Biochemist: The site on this Sphingomonadales nuclease mixes small alanines and glycines with larger nonpolar and polar residues. How does a nanobody cover such an uneven surface while satisfying its backbone hydrogen-bonding groups?

The target sequence is: MLFLMALLAAGPFSCTVTRVHDGDGPLWCSNGIKVRIAGVQAPDFESAAPCHRSDSRRANYICNDAAAARSQQIVERIVLHQTMTCQPMGTSYSRVVARCTLGDGRSLSCAVVTAGAAVRWDRYWRQYRMGECR

The starting nanobody, numbered sequentially rather than by an antibody scheme, is: QVQLVESGGGLVQPGGSLRLSCAASGFTFSKALMIWVRQAPGKGPEWIAYIFNNVAIYRDDSTKGRFTISRDNAKNTLYLQMTSLKPEDTALYYCARTGEIPGGPGYRGPGTQVTVSS

Here is the predicted structure of the unmutated complex.
Amino acid sequence: MLFLMALLAAGPFSCTVTRVHDGDGPLWCSNGIKVRIAGVQAPDFESAAPCHRSDSRRANYICNDAAAARSQQIVERIVLHQTMTCQPMGTSYSRVVARCTLGDGRSLSCAVVTAGAAVRWDRYWRQYRMGECR
Amino acid sequence: QVQLVESGGGLVQPGGSLRLSCAASGFTFSKALMIWVRQAPGKGPEWIAYIFNNVAIYRDDSTKGRFTISRDNAKNTLYLQMTSLKPEDTALYYCARTGEIPGGPGYRGPGTQVTVSS
């Protein structure tokens, strides 16, 4: 039986970030959850799985170690050792896709876009009901 | 098709314990974020706890102190161990899974009734 109930069944969780993989995550939380930053896309390291795809979706990714490292460093400055409140939106592989709010009240997704670490992924931005960045 | 079926509810006295189970089928259970939600008479639904990759998140410290969420991926079963039950825990308890489209409809079972009364 299919039930159409409240859109956000799971409540928020706290994430104290201990490690940043790349500009759109995962972010490792001290509680063991890995967070994928909702609604954004960042360059991938050339060693990462998306850069080794043999199908047409490979073209969807920017594979550049220097760009990925710059993006990673920007995100580290924003989140490393900081505590965020994250609303789970779903899962992807071993990660929770989440909309996170920084301690100062900023949207994490907006902060990383504004800082130039990532770009909006418009399909997912709409899907996760993400507002305009200020 | 996704199916979630809860069991283990019933009538218990205050201070009692219950273990709720949720049998899951129709999706890859081990990769899902699974949730226990309850709804008391006259109130909206209230999430209690959820679990992903064996990491449990509880609504608050009071819930964490009395309730334990767990899963058995080999049996496709989600559990909620409840102890020190109080009359205010009386509710319909159901398990839920996030939808495949985040922000869209999720899936839940019909629920199992827990009644805590003298």

Structural biologist: We can compare each mutant with the best design so far. All structures and binding changes here are computed predictions, unconfirmed by measurement.

Biochemist: Would N53L likely compromise the binder's hold on the target?

Structural biologist: Yes, it would likely loosen it. In CDR2, N53 only grazes target S94, whereas leucine packs against it. Elsewhere, binder Y50 trades target P88 for F13, binder P102 gains target Q127, and binder V55 loses target N31. A nonpolar contact with serine may be poor compensation for that rearrangement, and N53 stays.

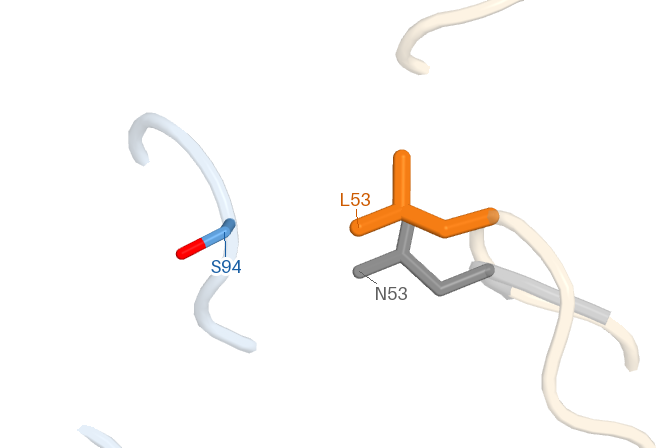
N53L beside target S94, with the old side chain gray, the new one orange and target residues blue. Throughout, dashed lines are the polar contacts of just the one model drawn; a bond that most other predictions lack is treated as absent in the text.

Biochemist: Does Y50L+G104F make this a weaker binder?

Structural biologist: Yes, far weaker in the prediction, with no reliable bound arrangement. Binder Y50, in CDR2, lies against target A10, G11 and P88 and hydrogen-bonds to the G11 backbone, which a leucine side chain cannot do. G104, in CDR3, has no stable contact, but phenylalanine could alter the loop, so either substitution may contribute.

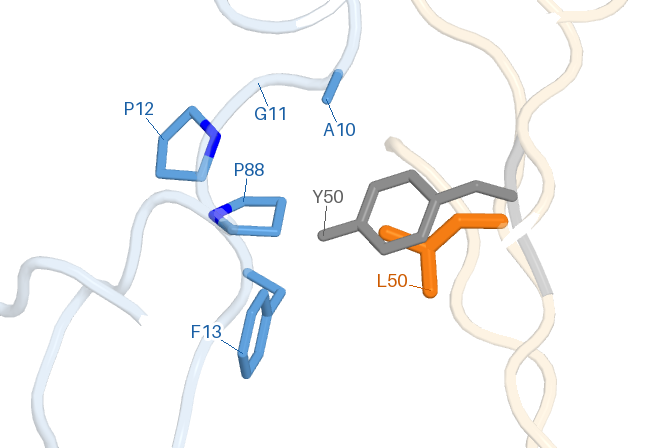
Y50L with target A10, G11, P12, F13 and P88.

Biochemist: Is the F52W mutant predicted to be the better binder?

Structural biologist: No, it is predicted to be far worse. In CDR2, F52 fits against target T91, S94, R95 and V96, while the mutant cannot be placed with confidence. Tryptophan remains aromatic, so its extra size or different shape may be the problem.

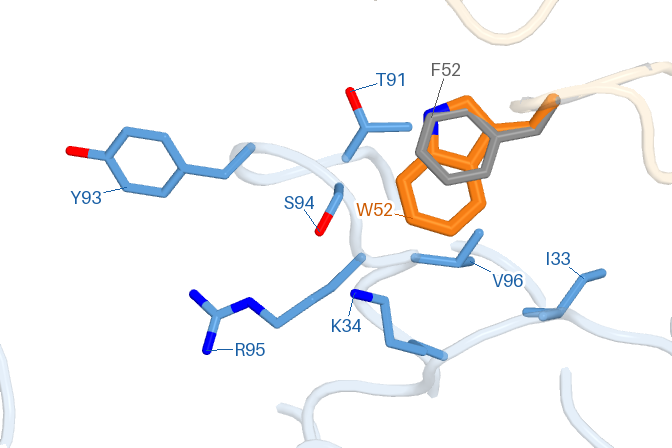
F52W laid onto the earlier design's pose, near target T91, S94, R95 and V96.

Biochemist: Is L33F+I35T expected to enhance or reduce affinity?

Structural biologist: It is expected to reduce it sharply, and no convincing complex emerges. In CDR1, L33 rests on target T91, and I35 covers target A9 and A10. Phenylalanine might crowd the first contact, while threonine offers the alanines less nonpolar surface, but their effects cannot be separated.

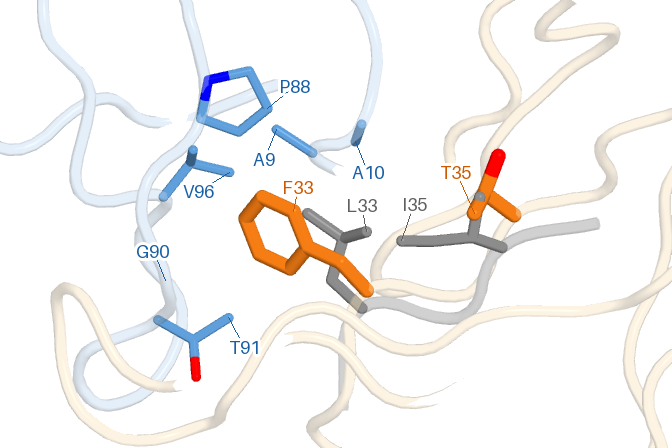
L33F+I35T with target A9, A10 and T91.

Biochemist: Would I35W+I57N likely loosen the binder's grip?

Structural biologist: Yes, probably severely, leaving its placement uncertain. Tryptophan adds considerable bulk where binder I35 meets target A9 and A10. In CDR2, asparagine puts a polar amide where I57 packs against target F13. Either could spoil a hydrophobic fit.

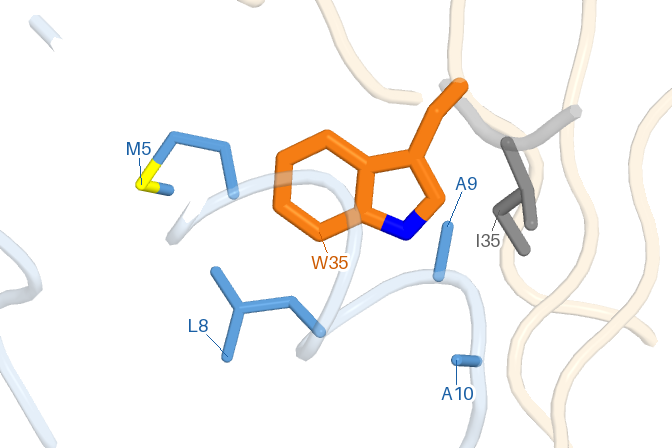
I35W with target M5, L8, A9 and A10.

Biochemist: Does L33Y weaken binding?

Structural biologist: Yes, predicted binding is far weaker. Leucine's contact with target T91 gives way to no dependable pose at all. Both mutants with an aromatic ring at binder position 33 fare badly, and this single substitution suggests that space there is limited.

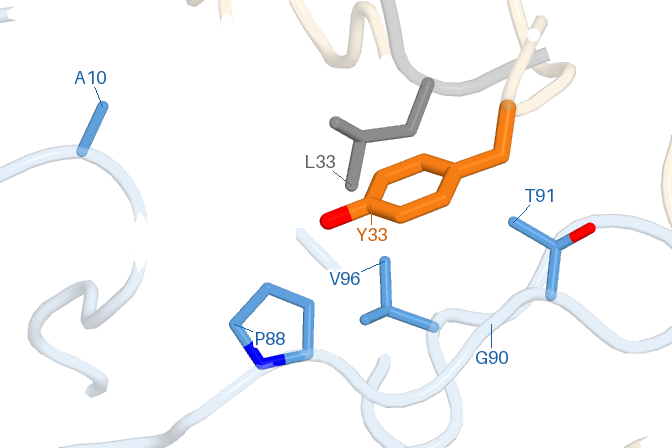
L33Y with target A10, P88, G90, T91 and V96.

Biochemist: Is V55L predicted to bind better?

Structural biologist: No, it is predicted to bind much worse. In CDR2, V55 sits against target N31, G32 and I33, whereas the mutant has no well-defined binding position. Leucine is also hydrophobic, so I infer that valine's shorter, beta-branched shape matters.

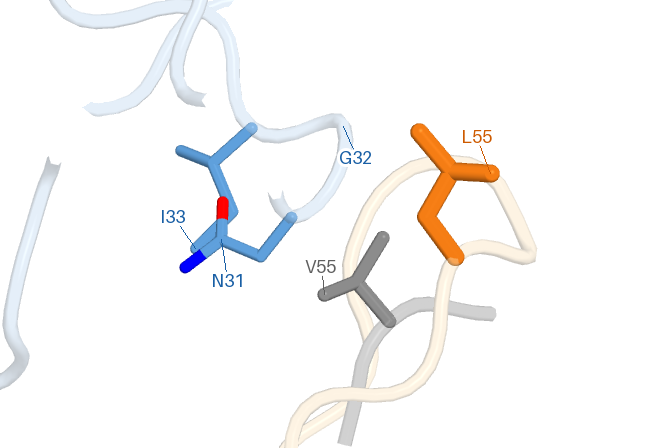
V55L with target N31, G32 and I33.

Biochemist: Should we expect T98L+G104M to raise or lower affinity?

Structural biologist: It is expected to raise it, and both CDR3 substitutions carry forward into the best design so far. T98 only brushes target G90, while leucine packs against it, plausibly filling space over a residue with no side chain. Binder position 104 has no lasting contact before or after. The contacts point toward L98, but neither substitution is tested alone.

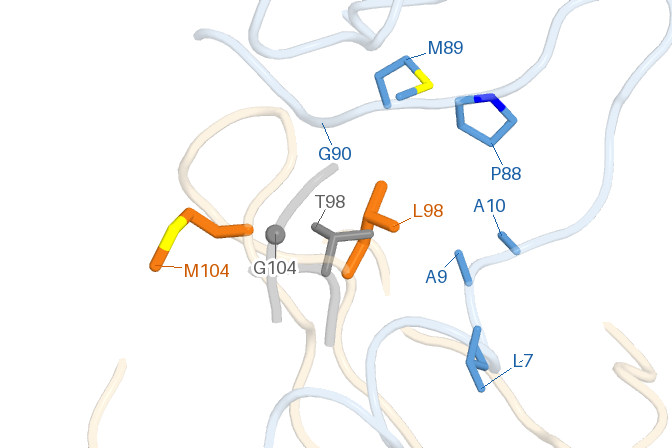
T98L+G104M with target A9, A10, P88, M89 and G90.

Biochemist: Would I35W+L98D likely compromise that design's hold?

Structural biologist: Yes, likely by a wide margin, with no credible docking. Binder I35 contacts target A10 here, and binder L98 covers target G90. Tryptophan may again be too large, while aspartate could bring a charge into a place where shedding water is costly. The blame could lie with either.

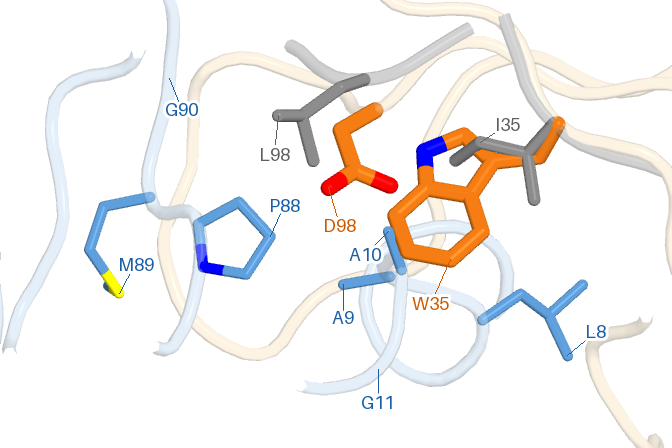
I35W+L98D laid onto the earlier design's pose, near target A9, A10, M89 and G90.

Biochemist: Does F52R make the nanobody a weaker binder?

Structural biologist: Yes, much weaker as modelled. Phenylalanine's packing against target T91, S94, R95 and V96 is replaced by an unresolved interface. Arginine gives up the compact ring and may be repelled by target R95. Together with F52W, this suggests a need for both the size and the nonpolar character of phenylalanine.

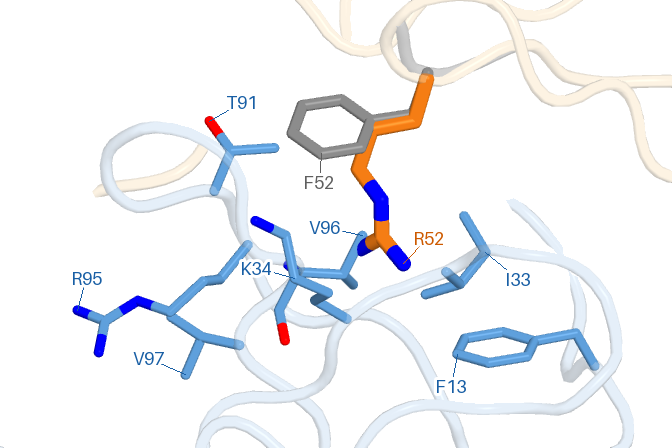
F52R laid onto the earlier design's pose, near target T91, R95 and V96.

Biochemist: Is Y50R+P102W predicted to be the better binder?

Structural biologist: No, it is predicted to be far poorer, without a trustworthy pose. Arginine replaces the ring that covers target A10 and G11 and the hydroxyl that bonds to the G11 backbone. In CDR3, tryptophan replaces a rigid proline lying against target Y128. Both mutants lacking binder Y50 fare badly, though each carries a second substitution.

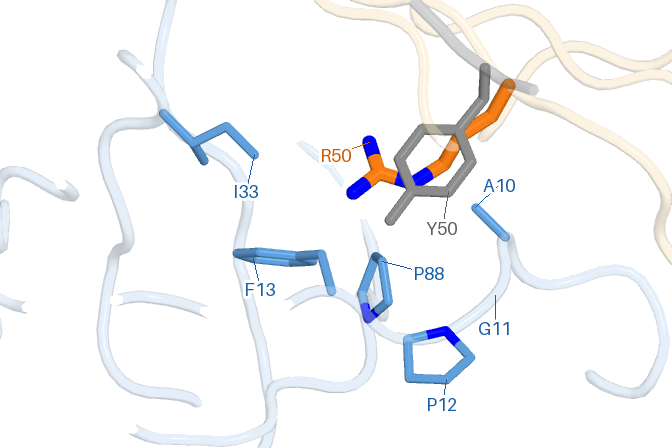
Y50R with target A10, G11, F13 and P88.

Biochemist: Is G106Y expected to be affinity-enhancing or affinity-reducing?

Structural biologist: It is expected to be enhancing, and it joins the best design so far. Glycine in CDR3 scarcely reaches target L2, whereas tyrosine lies against M5 and A9 on a target helix. The pose also shifts: binder L98 gains target P88 and M89, and binder G99 forms a backbone-to-backbone hydrogen bond with target T91. The benefit may come from both the ring's packing and this reseating.

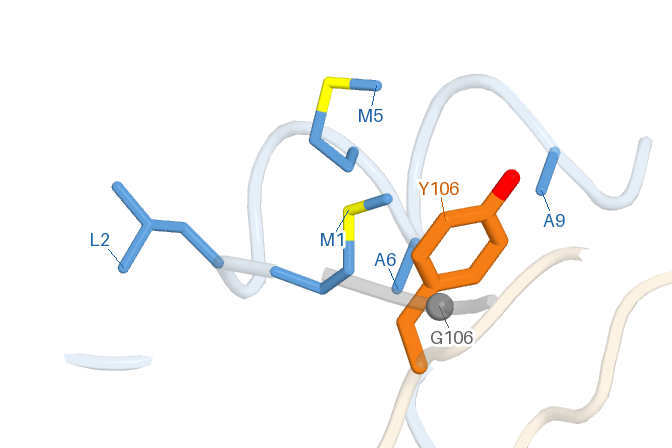
G106Y with target L2, M5, A6 and A9.

Biochemist: Would I57W+E100N likely weaken the hold?

Structural biologist: Yes, probably drastically, and the bound geometry becomes uncertain. Binder I57 now touches target F13 and I33, where tryptophan may not fit. In CDR3, E100 hydrogen-bonds to the backbone of target Y93, which the shorter asparagine might not reach. Neither effect is isolated.

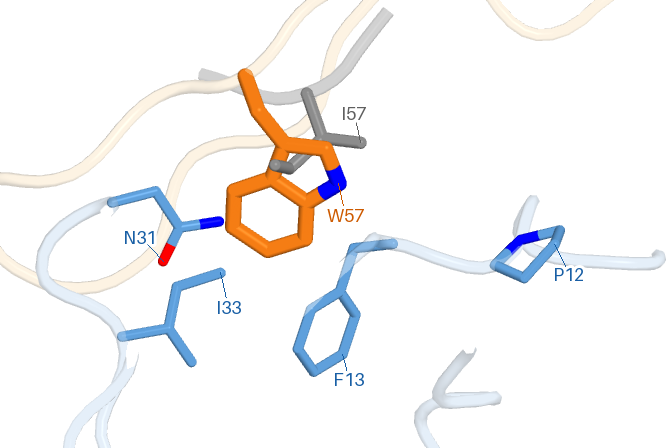
I57W with target P12, F13, N31 and I33.

Biochemist: Does I57V+Y106F give a weaker binder?

Structural biologist: No, predicted binding is about unchanged, and the pair is not carried forward. Valine keeps target F13 but loses I33, phenylalanine contacts target A6 instead of M5 and A9, and binder Y50 loses target P88. These conservative substitutions perhaps preserve enough nonpolar packing, though the contacts do not fully explain the tolerance.

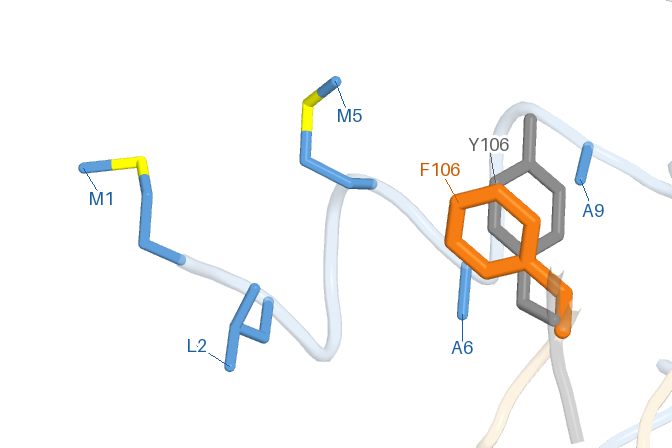
Y106F with target M5, A6 and A9.

Biochemist: Is the Y107E mutant predicted to bind better?

Structural biologist: No, it is predicted to be comparable, so Y107 stays. Neither residue at this CDR3 position makes a persistent target contact, which may explain why the charge is tolerated. Elsewhere, binder M104 gains target L2, while binder I35 loses target A10.

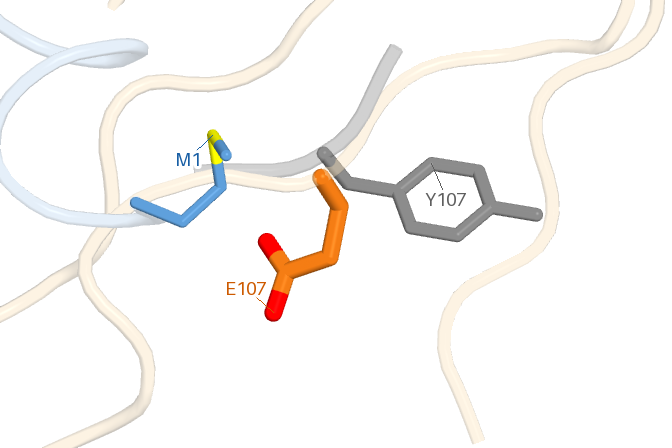
Y107E with target M1.

Biochemist: Which design ranks highest overall?

Structural biologist: The one carrying T98L+G104M+G106Y, which is predicted to bind far better than the start and has a confidently modelled interface.

Its sequence is: QVQLVESGGGLVQPGGSLRLSCAASGFTFSKALMIWVRQAPGKGPEWIAYIFNNVAIYRDDSTKGRFTISRDNAKNTLYLQMTSLKPEDTALYYCARLGEIPGMPYYRGPGTQVTVSS

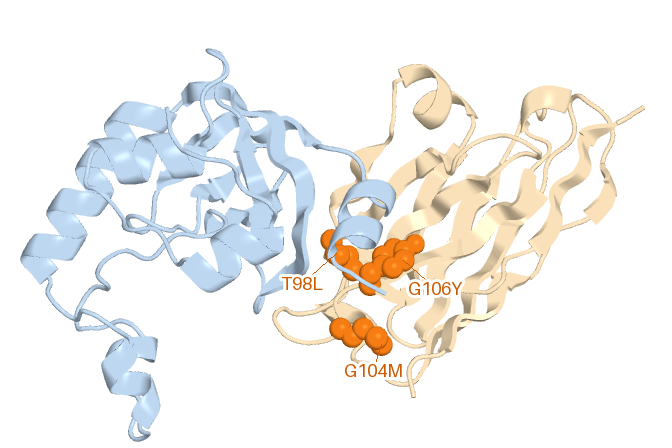
The whole final complex, with the target pale blue, the binder pale orange and side chains that differ from the start as orange spheres.

Biochemist: So what does this target want from a binder?

Structural biologist: The predictions favor closely fitted nonpolar side chains, supported by hydrogen bonds to the target backbone. Compact, branched residues suit three places: binder I35 on target A9 and A10, binder V55 on target N31 through I33, and binder I57 on target F13 and I33. Among the aromatics, framework W47 covers target G11, binder Y50 bonds to that glycine's backbone, and binder F52 fits against target T91 and S94 through V96.

In CDR3, they favor leucine at 98 across target P88 through G90, and an aromatic ring at 106 against the helix bearing target M5 and A9. The backbones of binder G99 and I101 bond to target T91, and binder E100 bonds to target Y93. Binder I101 also packs against target G90, Y124 and Y128.

They disfavor tyrosine at binder position 33, tryptophan or arginine at 52, and leucine at 53 or 55. Paired substitutions also caution, less specifically, against replacing Y50, putting bulky or polar residues at 35 or 57, or placing a charge at 98. Added bulk looks most useful where CDR3 falls just short of the target, and risky where the fit is already close.